# Editing a minibinder against a cupin domain

The surface this binder covers takes in an exposed strand of the target, the loops beside it, a proline-rich stretch near the C terminus and part of the N-terminal region. The target is a cupin type-2 domain-containing protein from Pseudomonadota, and the binder is a 71-residue miniprotein with four strands and a helix.

Target sequence: MNRIATALSIAVAFAAGCGVTHLLRPALAAESISAQIIHTGEMEGDKLGDANKTGFRSKTFVAADGATVSIQDGNVPKHMHPNTNEMQFILEGTGTVWLGDKEVTVRPGDLIVIPKGTPHGGTKPNGRPFKAIAIKTPPQAPDDTKLLD

Starting binder sequence: MIYSLTIESEKAKIELAIYENPLGEYMVYIKFTSKKETVIANVASTELEEIKEAAKILLEEFLKLFIKENQ

A model of the two together, with the target as the first chain:
Amino acid sequence: MNRIATALSIAVAFAAGCGVTHLLRPALAAESISAQIIHTGEMEGDKLGDANKTGFRSKTFVAADGATVSIQDGNVPKHMHPNTNEMQFILEGTGTVWLGDKEVTVRPGDLIVIPKGTPHGGTKPNGRPFKAIAIKTPPQAPDDTKLLD
Amino acid sequence: MIYSLTIESEKAKIELAIYENPLGEYMVYIKFTSKKETVIANVASTELEEIKEAAKILLEEFLKLFIKENQ
Repeated sequence: MNRIATALSIAVAFAAGCGVTHLLRPALAAESISAQIIHTGEMEGDKLGDANKTGFRSKTFVAADGATVSIQDGNVPKHMHPNTNEMQFILEGTGTVWLGDKEVTVRPGDLIVIPKGTPHGGTKPNGRPFKAIAIKTPPQAPDDTKLLD
Repeated sequence: MIYSLTIESEKAKIELAIYENPLGEYMVYIKFTSKKETVIANVASTELEEIKEAAKILLEEFLKLFIKENQ
């Protein structure tokens, strides 16, 4: 009974994961992350899902252990998160972004550390939009994203 | 707010919200609370159907905590 129910749950989760374009069984867990490999180099264009009106694409692929890990592709306005720290590892793109009260140059391989309440975004790429892995902790509650001038 | 759900007993509570943030991301937020612990997850996607599916997956996972706490 228990093994049959577990096998059916895994099969349903995998099918549902494919339906939402996740590469593996969802890394969305109440408490703990699971061991896995996420091939972020294969997450481009349609594999990131639909773009919003400005061409920005965003997808969370890990939400567990008090953290959210996402891939993001595109431009975002200047904003801040009052209650969530963020780290962004730049995969592609060069140009400027806001970090606090300064515009700074970033490039592939840079890790941007963004304490809660710190202005960031306002992306100005040289050519292609930025593509980044974003790590957020703790998870965002509603109203934890504020646009800035 | 696109959708919200609360499931509550004397021992535990689940709160789930689906909304759109100012960056145009759809979000699911889910919170489990008991006397022993608080567990929170948040998922973002610019594709609404992904958020609906993530909400189902997260609710299933958080219901395991709720059921265990009420046993």

All structures and binding verdicts here come from computation, not measurement. Each step makes a pair of edits to the reference, the best binder so far, which is initially the starting sequence.

## Step 1: E47G and L65F

Binder loop residue E47 lies against the similarly charged target D50, while helix residue L65 rests on target A30 and E31. What is the expected affinity change for the E47G/L65F variant?

Prediction: None to speak of, so the reference stands. G47 only grazes target D50, and F65 keeps leucine's partners. Any relief from charge repulsion may be offset elsewhere, as binder N42 loses its backbone hydrogen bond to target T68.

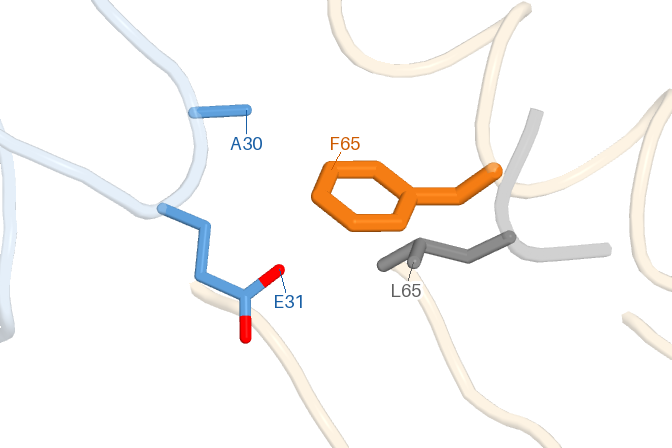
L65F beside target A30 and E31, with the old side chain gray, the new one orange and target residues blue. These views use one predicted model apiece and draw its polar contacts as dashes; only those that persist from model to model count as bonds in the text.

## Step 2: N42S and E61Q

On the binder's fourth strand, N42 hydrogen-bonds to target T68 and Q140 and sits against P139. Helix residue E61 just brushes target L28, A29 and A30. Should N42S/E61Q be considered a gain-of-binding variant?

Prediction: Yes, it gains binding and becomes the reference. S42 keeps asparagine's contacts, while Q61 hydrogen-bonds to the backbone of target L28 and A30. An amide can donate to carbonyls where a carboxylate cannot, which may help, but the two edits share the result.

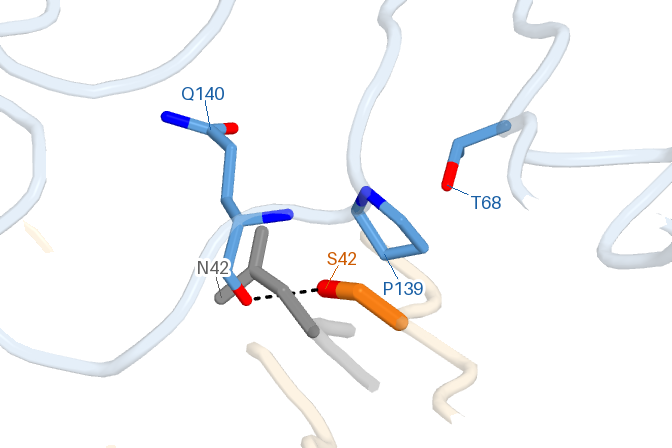
N42S with target T68, P139 and Q140.

## Step 3: S42T and Q61E

Binder S42 bridges target T68, P139 and Q140, and Q61 bonds to the target backbone at L28 and A30. How does S42T/Q61E change affinity for the target?

Prediction: Probably leaves it unchanged, and neither edit is kept. T42 reproduces serine's contacts. E61 gives up the hydrogen bonds but still lies on target A29 and A30, which casts doubt on those bonds as the source of the earlier gain.

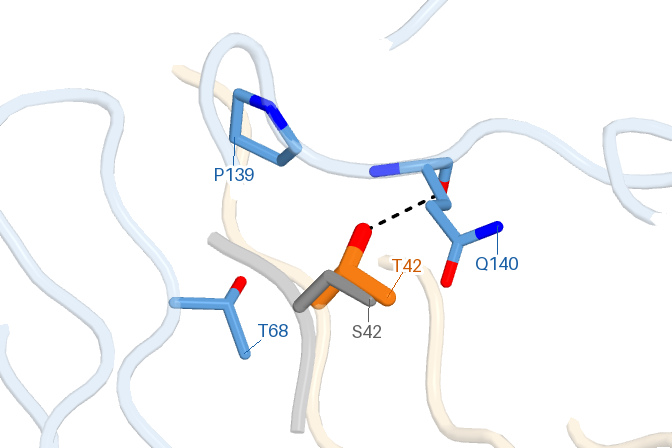
S42T with target T68, P139 and Q140.

## Step 4: E50D and Q61E

Binder helix residue E50 touches target R25 and forms a salt bridge with K59. Q61 again starts out bonded to target L28 and A30. What affinity change is expected from E50D/Q61E?

Prediction: Next to none, and the reference stays. The shorter D50 preserves the bridge to target K59, while E61 retains only its contact with A30. Glutamine again seems dispensable.

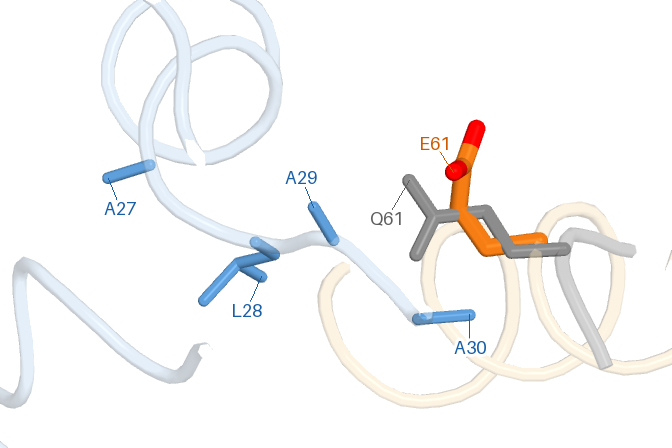
Q61E alongside target A27, L28, A29 and A30.

## Step 5: E47K and K56P

Binder E47 hydrogen-bonds to the backbone of target D50 despite their like charges. K56, in the binder helix, touches target A15. Does E47K/K56P count as a gain-of-binding variant?

Prediction: No, binding is neutral and the pair is dropped. K47 lies on target G49 and D50 without a salt bridge, and P56 meets F14. Proline can distort a helix, and binder S42 loses several contacts, so any benefit of the charge reversal could be masked.

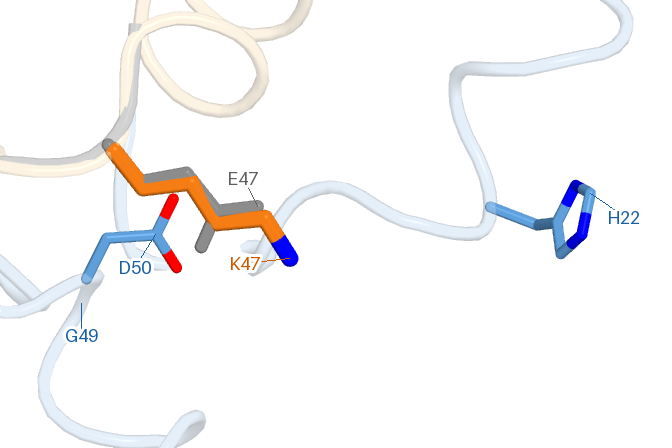
E47K near target H22, G49 and D50.

## Step 6: E25D and A41F

On the binder's third strand, E25 lies against target F56 and hydrogen-bonds to S58. A41, on the fourth, scarcely reaches target A63 and P139. How does E25D/A41F change affinity?

Prediction: Probably lowers it sharply, so the reference holds. D25 keeps glutamate's partners, and F41 reaches target I10, V12 and A63. However, the binder shifts and its S42 loses the bond to target T68. The bulky ring may push the strand out of position, though the shortened acid could contribute.

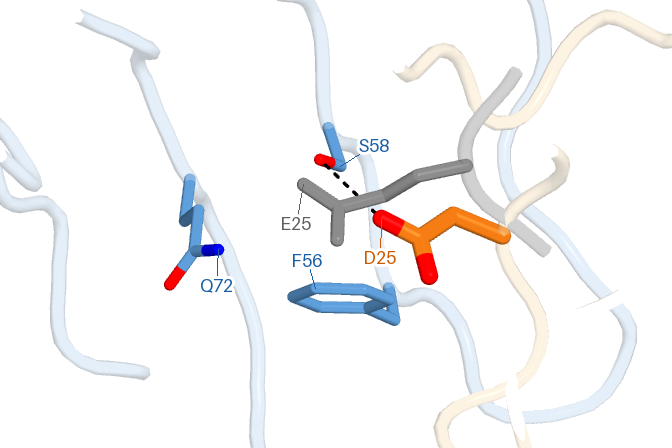
E25D with target F56, S58 and Q72.

## Step 7: L23Q and V39G

Binder loop residue L23 nestles against target P77, H79 and T145, with its backbone bonded to N52. V39, on the fourth strand, grazes target A30. What is the expected affinity change for L23Q/V39G?

Prediction: A decrease, and the pair is discarded. Q23 adds a hydrogen bond to target H79 but leaves P77, G39 only skims A29, and the binder moves. Lost nonpolar contact, a strand loosened by glycine, or both could be responsible.

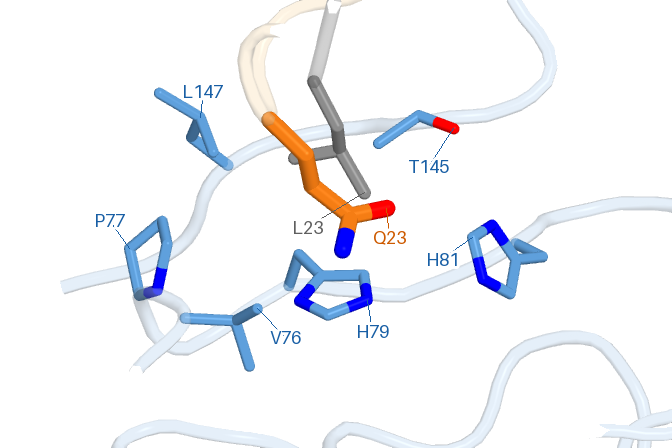
L23Q among target V76, P77, H79, H81, T145 and L147.

## Step 8: F62M and N70D

In the binder helix, F62 rests on target A30, while N70 has no lasting target contact. Should F62M/N70D be considered a gain-of-binding variant?

Prediction: No, binding holds level, as does the reference. Neither M62 nor D70 touches the target consistently, suggesting that the ring's contact is worth little.

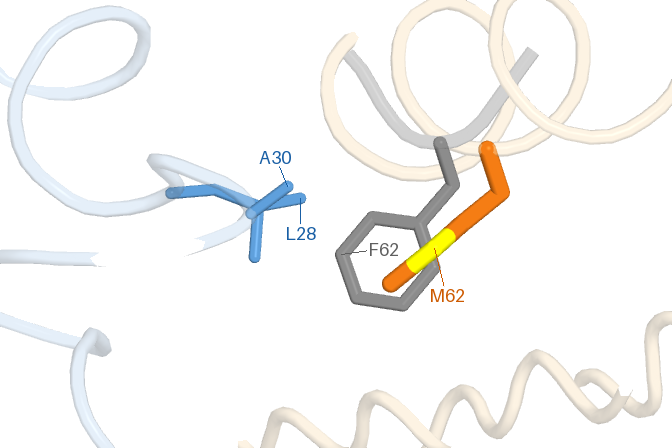
F62M near target L28 and A30.

## Step 9: Y19F and E50L

Binder Y19, on the second strand, lies on target P142 and hydrogen-bonds to the A141 backbone. E50 touches target R25 and pairs with K59. What does Y19F/E50L do to affinity?

Prediction: Probably very little, and the reference remains. F19 stays on target P142, and L50 lies against L24 and K59 as the binder shifts. Neither the hydroxyl nor the salt bridge appears essential, perhaps because nonpolar contact compensates.

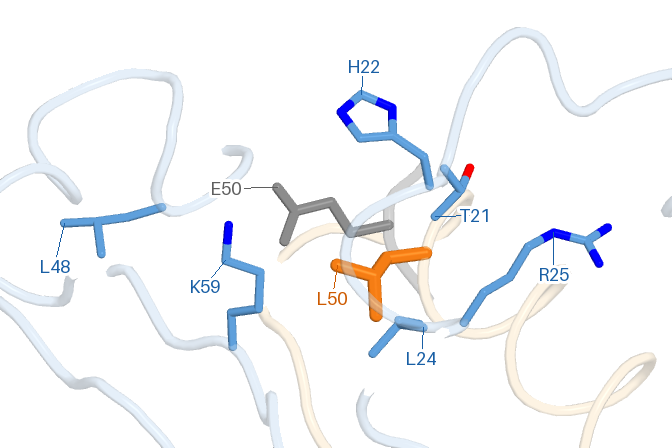
E50L near target T21, H22, L24, R25 and K59.

## Step 10: I40E and K52E

Binder I40, on the fourth strand, contacts target P139, and helix residue K52 brushes target C18. What is the expected affinity change for the I40E/K52E variant?

Prediction: An increase, making this the reference. The binder settles into a different position, with E40 still on target P139 and E52 lacking a stable partner. The contacts do not explain the gain, and neither edit can be singled out.

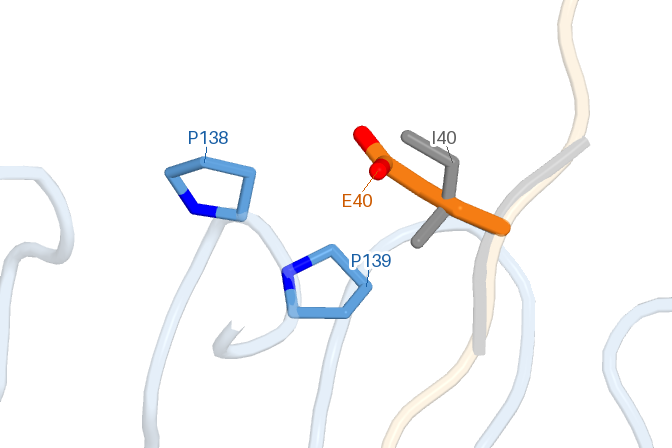
I40E beside target P138 and P139.

## Step 11: E40D and L59M

Binder E40 sits on target P139, while helix residue L59 makes glancing contact with target V12. Is E40D/L59M a gain-of-binding variant?

Prediction: No, binding is neutral, and the reference is retained. The binder shifts, but D40 still meets target P139, while M59 has no persistent contact. Either acid seems acceptable at position 40.

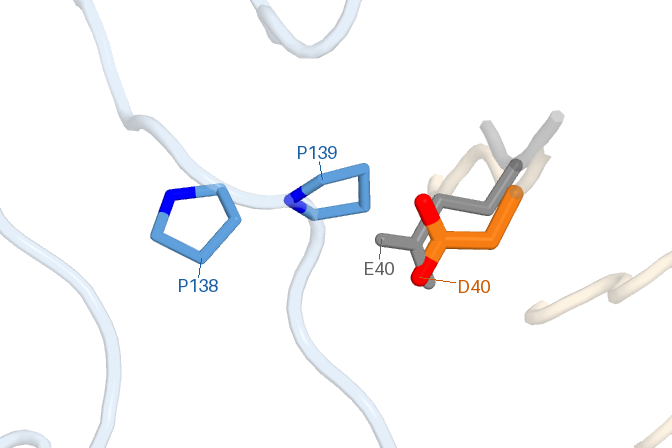
E40D beside target P138 and P139.

## Step 12: A41L and T46E

Binder A41 lightly touches target A63 and P139. Loop residue T46 lies against target N52, F56 and R57 and hydrogen-bonds to the backbone of D50 and S58, pairing main chains with the latter. How does A41L/T46E change affinity for the target?

Prediction: Probably lowers it greatly, and neither edit survives. L41 presses on target A63 and A64 as the binder moves. E46 bonds to target N52 and S58 but loses the D50 bond, the F56 contact and the main-chain pairing. Either larger side chain could be disrupting a close fit along the target strand.

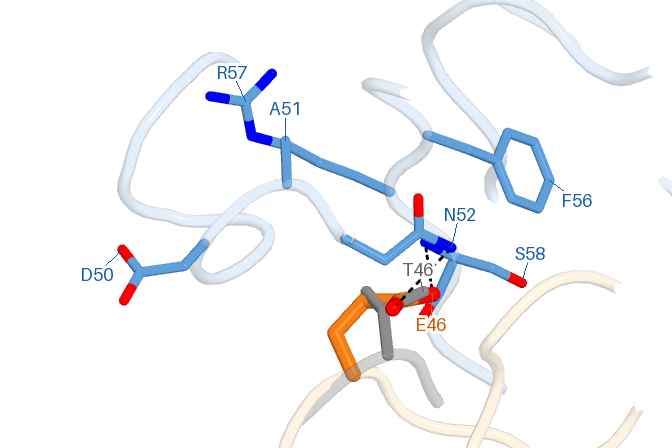
T46E among target D50, A51, N52, F56, R57 and S58.

## Step 13: E53D and E60Y

In the binder helix, E53 grazes target T21 and E60 grazes target A15. What affinity change is expected for E53D/E60Y?

Prediction: None of note, so the reference carries on. D53 has no regular partner, and Y60 lies on target A15. This added contact is probably too peripheral to matter.

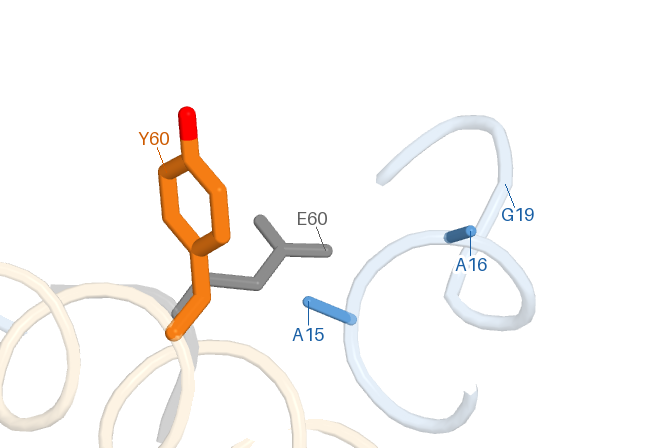
E60Y near target A15, A16 and G19.

## Step 14: E40D and Q61R

Binder E40 contacts target P139, and in this reference Q61 simply rests on target A30. Should E40D/Q61R be considered a gain-of-binding variant?

Prediction: Yes, it gains binding and takes over as the reference. D40 stays on target P139. R61 hydrogen-bonds to the backbone of target L28, A30 and A63 and lies along A29 and E31. Arginine's reach and multiple donors suit such a cluster of carbonyls. It is the likelier contributor, since E40D brought no predicted gain alongside L59M, though it is not tested alone.

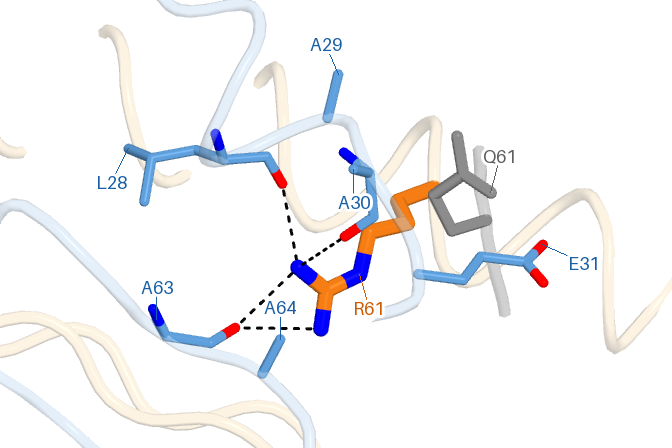
Q61R with target L28, A29, A30, E31, A63 and A64.

## Step 15: L5A and E53Q

Binder L5, on the first strand, has no consistent target contact, while E53 now lies against target H22 and L24. How does L5A/E53Q affect affinity?

Prediction: Probably leaves it as it is, and the reference stands. A5 also stays clear of the target, and Q53 only brushes target T21 and L24. The charge at position 53 seems unimportant.

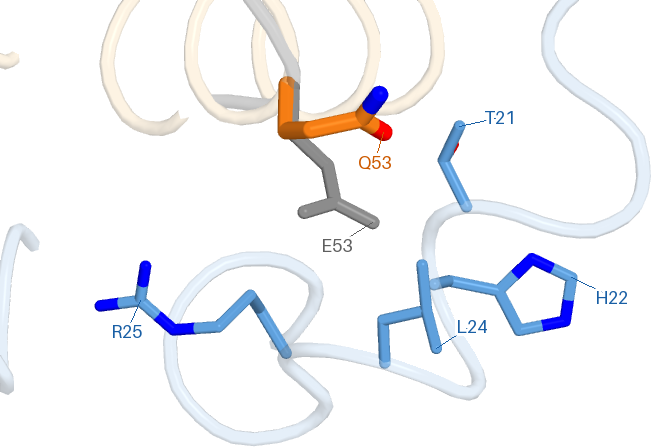
E53Q near target T21, H22, L24 and R25.

## Step 16: Y3L and L48E

Binder Y3, on the first strand, covers target I4, A5 and L8. Helix residue L48 has no lasting partner. What is the expected affinity change for Y3L/L48E?

Prediction: None to speak of, and the edits are set aside. L3 loses tyrosine's contacts, and E48 just reaches target M1. The target's N-terminal helix apparently offers little grip here.

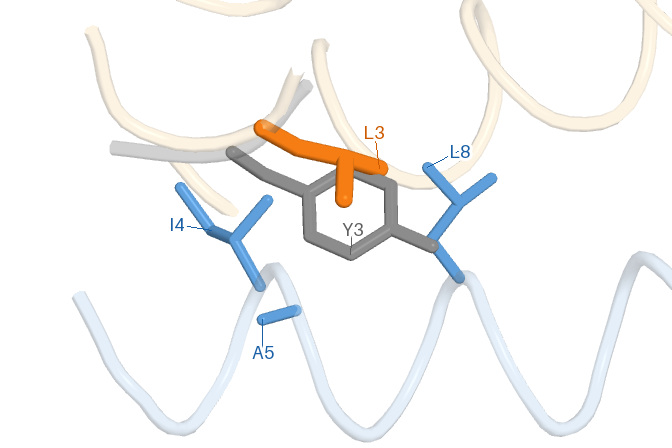
Y3L near target I4, A5 and L8.

## Step 17: Y19F and E50D

Binder Y19 bonds to target A141 and lies on P142, while E50 now forms salt bridges with target R25 and K59. Does Y19F/E50D qualify as a gain-of-binding variant?

Prediction: No, binding is neutral and the reference is unchanged. F19 keeps the contact with target P142, and D50 bridges only to R25. Both the hydroxyl bond and the K59 bridge again look expendable.

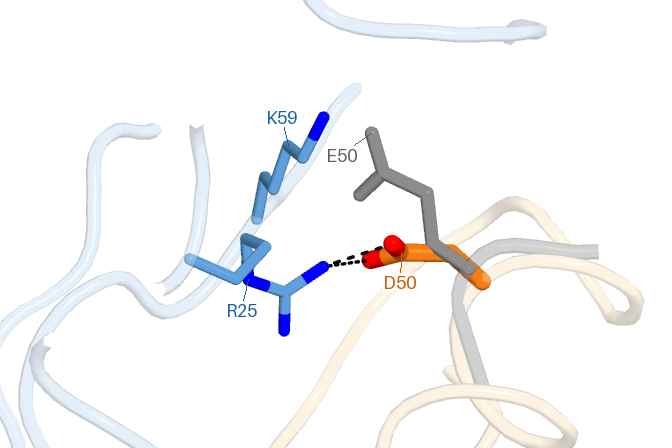
E50D with target R25 and K59.

## Step 18: A44W and T46H

Binder A44, on the fourth strand, pairs its backbone with that of target T60. T46 does likewise with target S58, also bonding to D50 and touching F56 and R57. How does A44W/T46H change affinity for the target?

Prediction: Probably lowers it steeply, so the reference stays. W44 reaches target F56, S58, S70 and Q72, and H46 spreads across G49 to N52 and F56 to S58. Yet both main-chain pairings vanish, as do the bonds from binder L23 to target N52 and binder E25 to target S58. The rings likely wedge the backbones apart, which added contact does not repay.

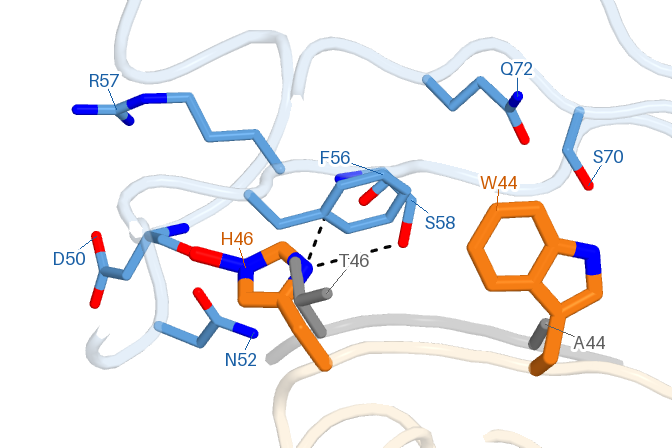
A44W and T46H among target D50, N52, F56, R57, S58, S70 and Q72.

## The resulting design

The best design is the reference from step 14, carrying I40D, N42S, K52E and E61R. It is predicted to bind far better than the start, with a confidently modelled interface. In this model, binder E52 forms a salt bridge with target R3, a contact not seen when that edit arrived.

Final binder sequence: MIYSLTIESEKAKIELAIYENPLGEYMVYIKFTSKKETVDASVASTELEEIEEAAKILLERFLKLFIKENQ

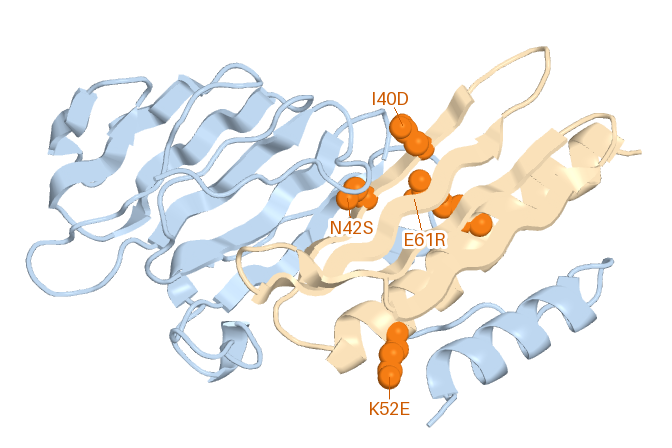
The whole final complex, with the target pale blue, the binder pale orange and side chains that differ from the start as orange spheres.

## What this target wants

The predictions favor close backbone pairing, with binder A44 against target T60 and binder T46 against target S58. Small side chains seem to protect it: alanine at binder positions 41 and 44, threonine at 46, and serine or threonine at 42, beside target T68 and Q140. Every large predicted loss involves enlarging 41, 44 or 46, although always within a pair of edits.

Around this core, the models favor arginine at binder position 61 to reach target backbone carbonyls, and an aromatic ring at 19 is retained against target P142 throughout. Acids at binder 40 and 52 accompany a predicted gain of uncertain cause. Binder L23, E25 and V39 are best kept, since the variants replacing them fare worse. Helix positions 50, 53, 60 and 62 appear tolerant. Above all, the predictions argue against bulk that adds side-chain contact at the expense of the backbone hydrogen bonds.